The target is the ribosomal protein S18 acetylase RimI, from Bacillota.

Target sequence: MNSNINFVQVLPDDPDLISLISKLDQYLYELYPADEVFGVDLNDPYAYDIHFVIAYLDETPVGCGAVREIDEQNAELKRFFVEPRYRNRGIAGLILNQLENVARHRKYKFIKLETGDPQNEAIRFYKKNGYYHIASFGEYTSCPSSVCFEKKL

Starting minibinder sequence: SLSPETREALEEILEALRKGELSEYRKLWFRAMKIFGEEKLISPEQRVELRDMYREQAQLGIAMKEAEELSPEAMAVYEKGRERLMEVIEEALG

The predicted pose of the binder on its target:
């Protein structure tokens, strides 16, 4: 398969980003109480410090993700989503690699993420890509459904 | 009525934009947009205008691939975007 995925870093108010994140949030709200869905307020000026990426197949947005700083050595992967009709084509792996490269270029030593226990497919995906389980970090330490992972960059 | 800190930050962004260095260009856009939002320095219409100009540049690969060489069409879009952002910053500075 000859996949010509174009990655674009977008502003937090990008309409394609808003649409993709809305679909991700709808899915998460079906799985967790609202106070256990740790989103990003796209209207907050702090959102401009977050590296948001959209994956485009031609002109169609097919997925997204974000990298934000935890501290000088640690980045966090957030808002990771692939449109259901484009899954099982390796696109998730391409987006993950792109986000890891962003973190690597910015000299972070580790990239961390949070997911939930019911998201077994996501957990298998991250483990396949070299992520290992860690103790909860940051805002997730008070959330019992959170499962945290990291990868050394 | 800009604070001295905000004025200095905008002046730094403006000076860096004048240099035209492609490798730092996205960071300057994001810094400017953040300040505009924090200080409410631009109208909603200007915010949409700048968002759409940034989006066009980003989809042409401007600064996405670090100092990549630009086509003549991409260079023209880059120059227009850079000049417009500078113009809006200058308006905010007074």
């Amino acid at each position: 398969m000859n996949s010509n995925i174009n990655f674009v870093q977008v502003l937090p108010d990008d309409p394609d980003l808003i649409s993709l994140i809305s679909k991700l949030d709808q899915y998460l709200y079906e799985l967790y109480p609202a106070d256990e869905v740790f989103g990003v307020d796209l209207n907050d000026p702090y959102a401009y410090d977050i590296h948001f990426v959209i994956a485009y197949l031609d002109e169609t947005p097919v997925g997204c993700g974000a990298v934000r700083e935890i501290d000088e050595q640690n980045a966090e992967l957030k808002r990771f989503f692939v449109e259901p009709r484009y899954r099982n084509r390796g696109i998730a792996g391409l987006i993950l690699n792109q986000l890891e490269n962003v973190a690597r270029h910015r000299k972070y030593k580790f990239i961390k993420l949070e997911t939930g226990d019911p998201q077994n497919e996501a957990i298998r995906f991250y483990k396949k890509n070299g992520y290992y389980h860690i103790a909860s970090f940051g805002e997730y330490t008070s959330c019992p459904s959170s499962v945290c992972f990291e990868k050394k960059l | 009525s800009l604070s001295p800190e905000t004025r200095e930050a905008l002046e730094e962004i403006l000076e860096a934009l004048r240099k035209g260095e492609l490798s730092e260009y996205r960071k300057l856009w994001f810094r400017a947009m953040k300040i505009f939002g924090e200080e409410k320095l631009i109208s909603p219409e200007q915010r949409v205008e700048l968002r759409d100009m940034y989006r066009e540049q980003a989809q042409l690969g401007i600064a996405m691939k670090e100092a990549e060489e630009l086509s003549p069409e991409a260079m023209a879009v880059y120059e227009k975007g850079r000049e417009r952002l500078m113009e809006v910053i200058e308006e905010a500075l007074g």

All structures and binding outcomes here are predictions from modeled complexes, not measurements.

Round 1. Once Q to T at position 59 is made, the binder is predicted to grip the target far more loosely than the starting design does. Q59, in binder helix 3, rests against target V8, whereas the variant has no reliable bound pose. The shorter, β-branched threonine may lack the reach or suit the helix less well. The starting design stays as the parent.

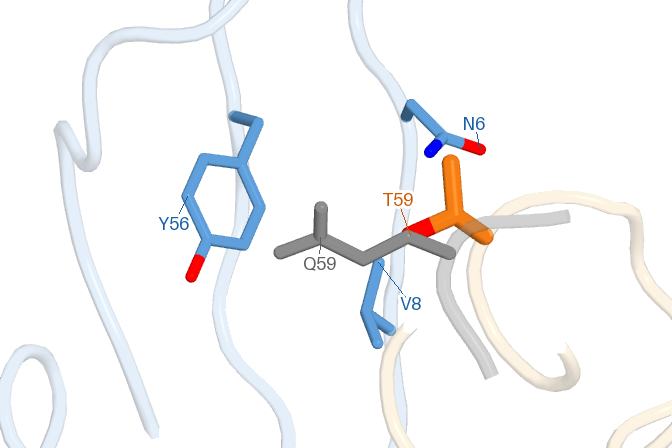
Q to T at position 59, with the old side chain in gray, the new one in orange and target N6, V8 and Y56 in blue. Throughout, dashed lines are the polar contacts of just the one model drawn; the description keeps to bonds found in a majority of the models.

Round 2. Given A to F at position 63, the variant is expected to fall far short of the parent in binding. Neither residue at this loop position keeps in contact with the target, though binder K34 loses its packing against target P45. The contacts do not explain so large a drop.

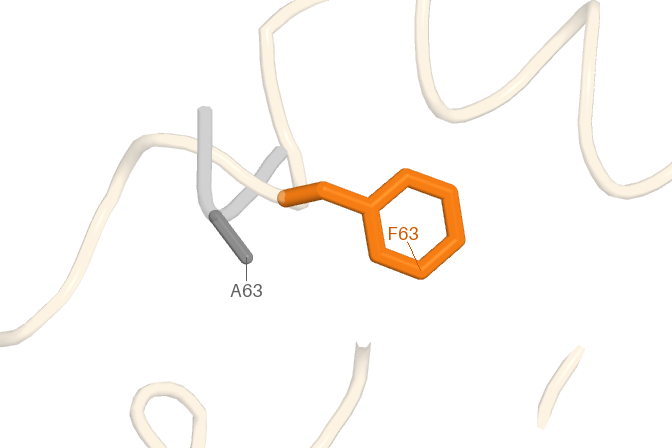
A to F at position 63, with no target residue near enough to draw.

Round 3. For F to R at position 30, the predicted binding outlook is strongly negative. F30, in binder helix 2, lies against target Q9, V10, L11 and Y48. With arginine, the binder cannot be placed with confidence, probably because this largely nonpolar patch accommodates a charge poorly. The parent is unchanged.

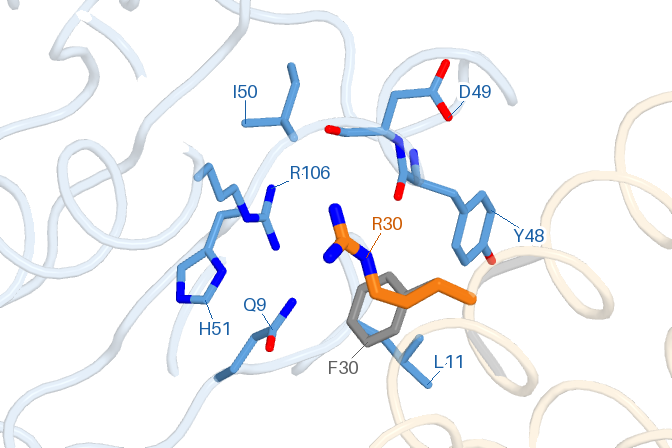
F to R at position 30, overlaid on the parent's pose, with target residues including Q9, L11, Y48 and H51.

Round 4. Predicted affinity class for G to V at position 37: greatly improved. The helix 2 glycine only grazes target P45, while valine packs against target Y48. The hydrogen bond to target Y56 also passes from binder R55 to binder Q59. Valine plausibly buries more of the Y48 ring, and replacing a flexible glycine may steady the helix. This variant becomes the parent.

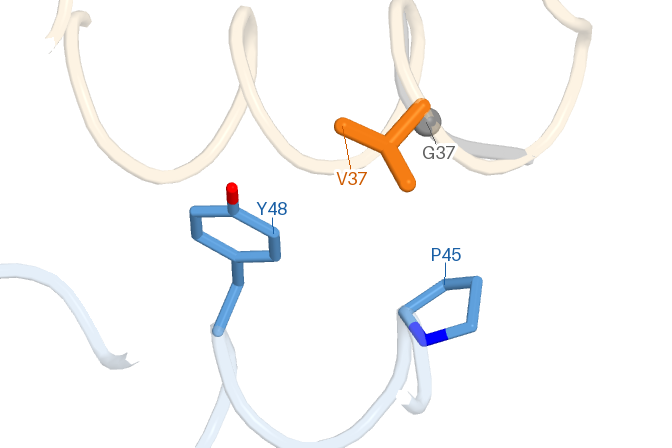
G to V at position 37, beside target P45 and Y48.

Round 5. If R to Q at position 26 is made, the binder is predicted to bind better than the parent. At this helix 2 position, both residues hydrogen-bond to target Q9 and pack against it, so the contacts do not account for the gain. Glutamine may do the same job with less flexibility to give up and no charge to desolvate. Q26 is carried forward with V37 in the new parent.

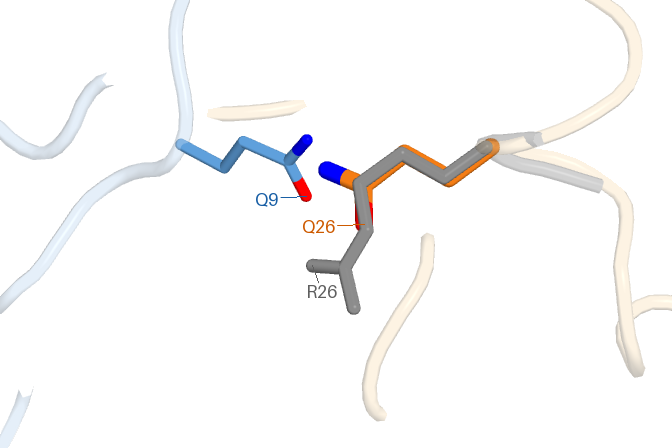
R to Q at position 26, beside target Q9.

Round 6. The computed effect of A to L at position 58 on binding is sharply negative. The helix 3 alanine just brushes target V8 and Q9. Leucine makes fuller contact with V8, but binder Y54 no longer packs against target V10. The added bulk may prop the helix away from this stretch of the target. The parent is kept.

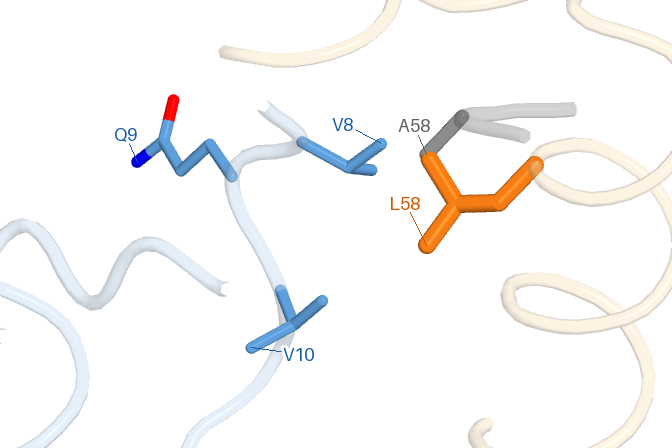
A to L at position 58, near target V8, Q9 and V10.

Round 7. Once K to W at position 34 is made, the modeled grip is much looser than the parent's. In the parent, this helix 2 lysine lies against target P45, Y46, Y48 and D49 and forms a salt bridge with D49. Tryptophan gives up the bridge and the Y48 contact. Binder Q26 gains a hydrogen bond to target R106, and binder W29 and F30 reach target L11 and H51 respectively. However, Q26 stops packing against target Q9, and F30 leaves target Q9 and V10. The new contacts apparently cannot make up for those lost, and K34 stays.

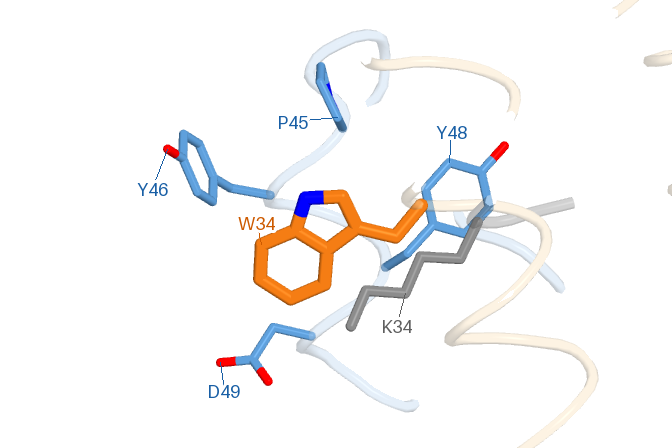
K to W at position 34, with target P45, Y46, Y48 and D49.

Round 8. Given M to E at position 33, the variant is expected to bind far less well than the parent. M33, in binder helix 2, leans on target Y48, and the glutamate variant yields no dependable pose. A carboxylate is probably costly to bury where methionine covers the aromatic ring. The substitution is dropped.

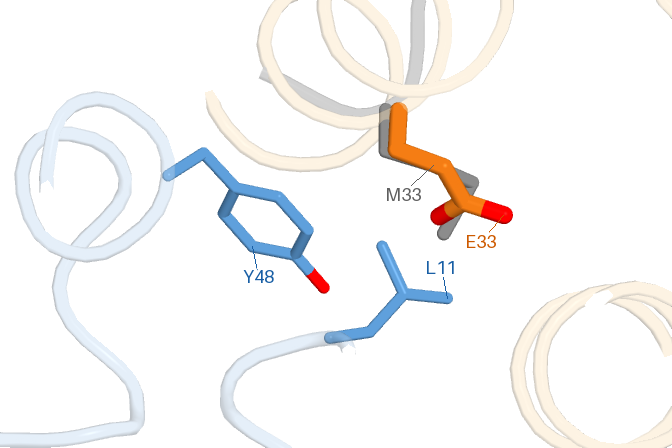
M to E at position 33, near target L11 and Y48.

Round 9. For R to L at position 47, the computed binding outlook is very unfavorable. The helix 3 arginine forms a salt bridge with target D13 and a hydrogen bond to target Y48. Leucine can make neither and only skims D13. The binder shifts, with its Q26 losing packing against target Q9 and its F30 against target Q9 and V10. This suggests that R47 helps hold the binder in register, and it is retained.

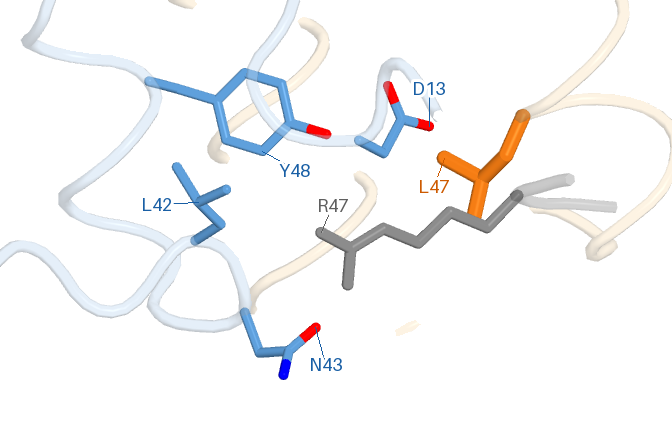
R to L at position 47, with target D13, L42, N43 and Y48.

Round 10. Predicted affinity class for F to R at position 30, now in the parent carrying Q26 and V37: severely compromised. The ring's packing against target Q9, V10, L11 and Y48 gives way to a hydrogen bond with target H51, and the new charge sits near target R106, which likely repels it. As the pose moves, binder Q26 and V37 lose their packing against target Q9 and P45 respectively, and binder R51 loses its hydrogen bond to the backbone of target D13. The parent stands.

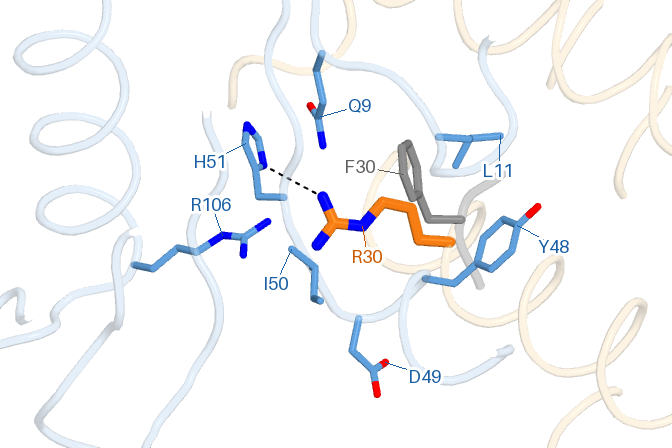
F to R at position 30, with target residues including Q9, Y48, H51 and R106.

Round 11. If M to F at position 33 is made, the binder is predicted to bind much worse than the parent. Phenylalanine keeps the contact with target Y48 and adds target L11, but binder V37 comes away from target P45. Nonpolar character alone seems insufficient here, and flexible methionine may fit where a rigid ring disturbs its neighbors. M33 stays.

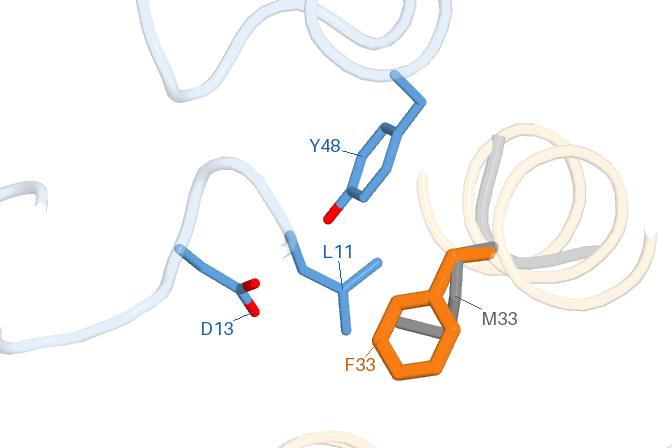
M to F at position 33, near target L11, D13 and Y48.

Round 12. The modeled effect of A to H at position 58 on binding is strongly negative. Histidine presses against target V8, which alanine hardly reaches, and binder W29 picks up target L11. These added contacts do not explain the loss, but together with the leucine result it suggests that position 58 has little room. The parent is kept.

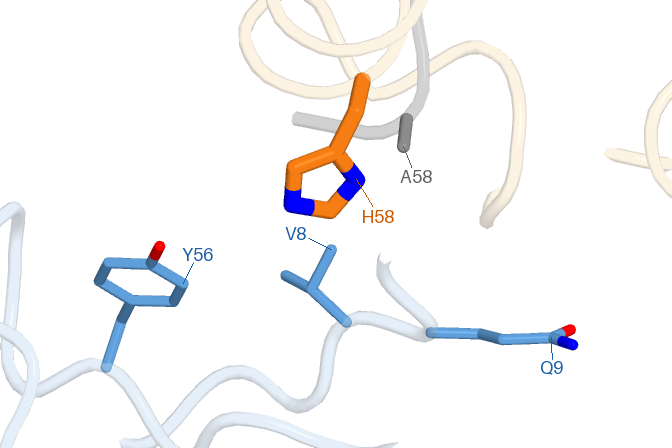
A to H at position 58, near target V8, Q9 and Y56.

Round 13. Once K to Y at position 34 is made, the binder is expected to hold the target far more loosely than the parent does. No trustworthy pose emerges to compare with lysine's contacts at target P45, Y46, Y48 and D49. Like tryptophan, tyrosine is bulky and has no positive charge for D49, and either feature could be responsible. K34 is retained.

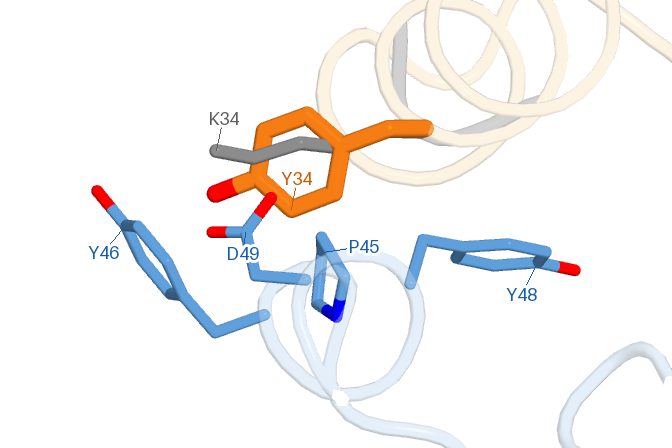
K to Y at position 34, overlaid on the parent's pose, with target P45, Y46, Y48 and D49.

Round 14. Given F to Q at position 30, the variant is expected to trail the parent by a wide margin in binding. Its placement on the target is uncertain. Glutamine is neutral, so charge alone cannot explain the results at this position. The likelier common cause is loss of the ring that covers target Q9, V10, L11 and Y48. The parent is unchanged.

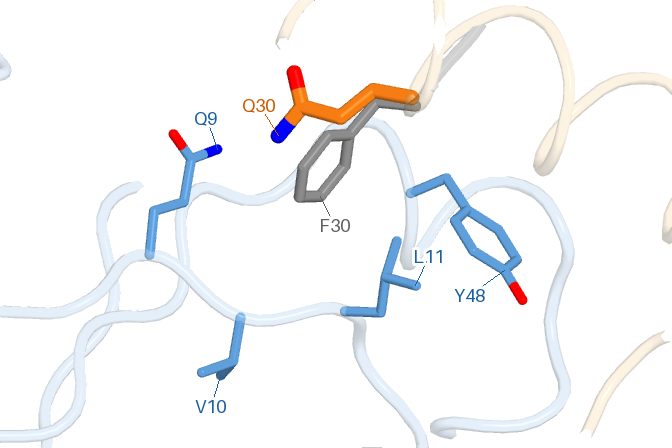
F to Q at position 30, overlaid on the parent's pose, with target Q9, V10, L11 and Y48.

Round 15. For Y to A at position 54, the predicted binding outlook is far poorer than the parent's. The helix 3 tyrosine hydrogen-bonds to the backbone of target Q9 and lies against target V10 and L11. The variant docks differently, with alanine in only glancing contact with target D13. Y54 therefore appears to anchor the binder's orientation, and it stays.

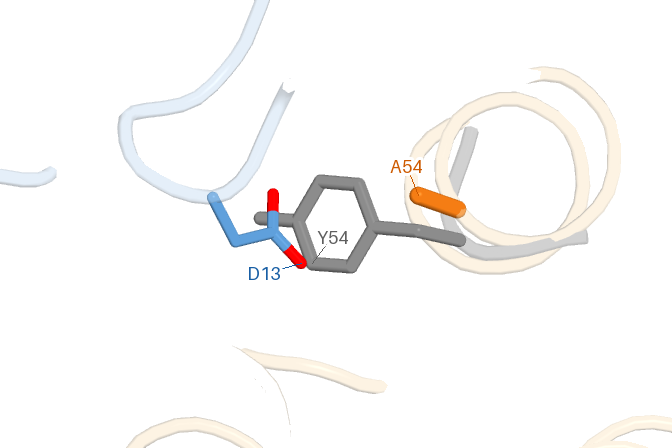
Y to A at position 54, with the parent overlaid on the variant's pose, near target D13.

The best design overall carries G to V at position 37 and R to Q at position 26. It is predicted to bind far better than the starting design, and its interface is modeled with confidence.

Final sequence: SLSPETREALEEILEALRKGELSEYQKLWFRAMKIFVEEKLISPEQRVELRDMYREQAQLGIAMKEAEELSPEAMAVYEKGRERLMEVIEEALG

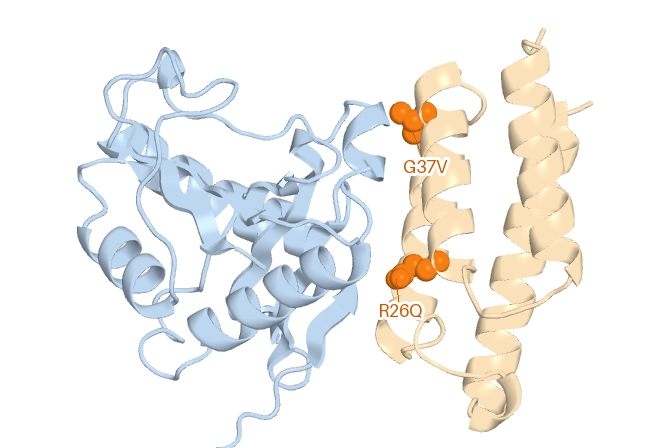
The whole final complex, with the target in pale blue, the binder in pale orange and the substituted side chains, Q26 and V37, as orange spheres.

The predictions favor a binder that covers target V10, L11 and Y48 with well-fitted, largely nonpolar side chains. On binder helix 2, that means an aromatic ring at position 30, a flexible methionine at 33 and valine rather than glycine at 37, which in the final complex meets both target P45 and Y48. On helix 3, it means a tyrosine at 54 that both packs and hydrogen-bonds to the target backbone.

Around this core, the models favor positive side chains facing the target's aspartates: binder K34 with target D49, binder R47 with target D13, and binder R55 with target D14 and D16. Binder R51 adds packing and a hydrogen bond to the backbone of target D13, although neither it nor R55 is tested by substitution. Glutamine suits binder positions 26 and 59, where it hydrogen-bonds to target Q9 and Y56 respectively.

The predictions disfavor polar or charged replacements at binder positions 30 and 33, loss of the positive charge at 34 or 47, shorter side chains at 54 or 59, and added bulk at 33, 58 or 63. A larger residue that gains a contact can still lower predicted affinity, often while a neighbor loses its own.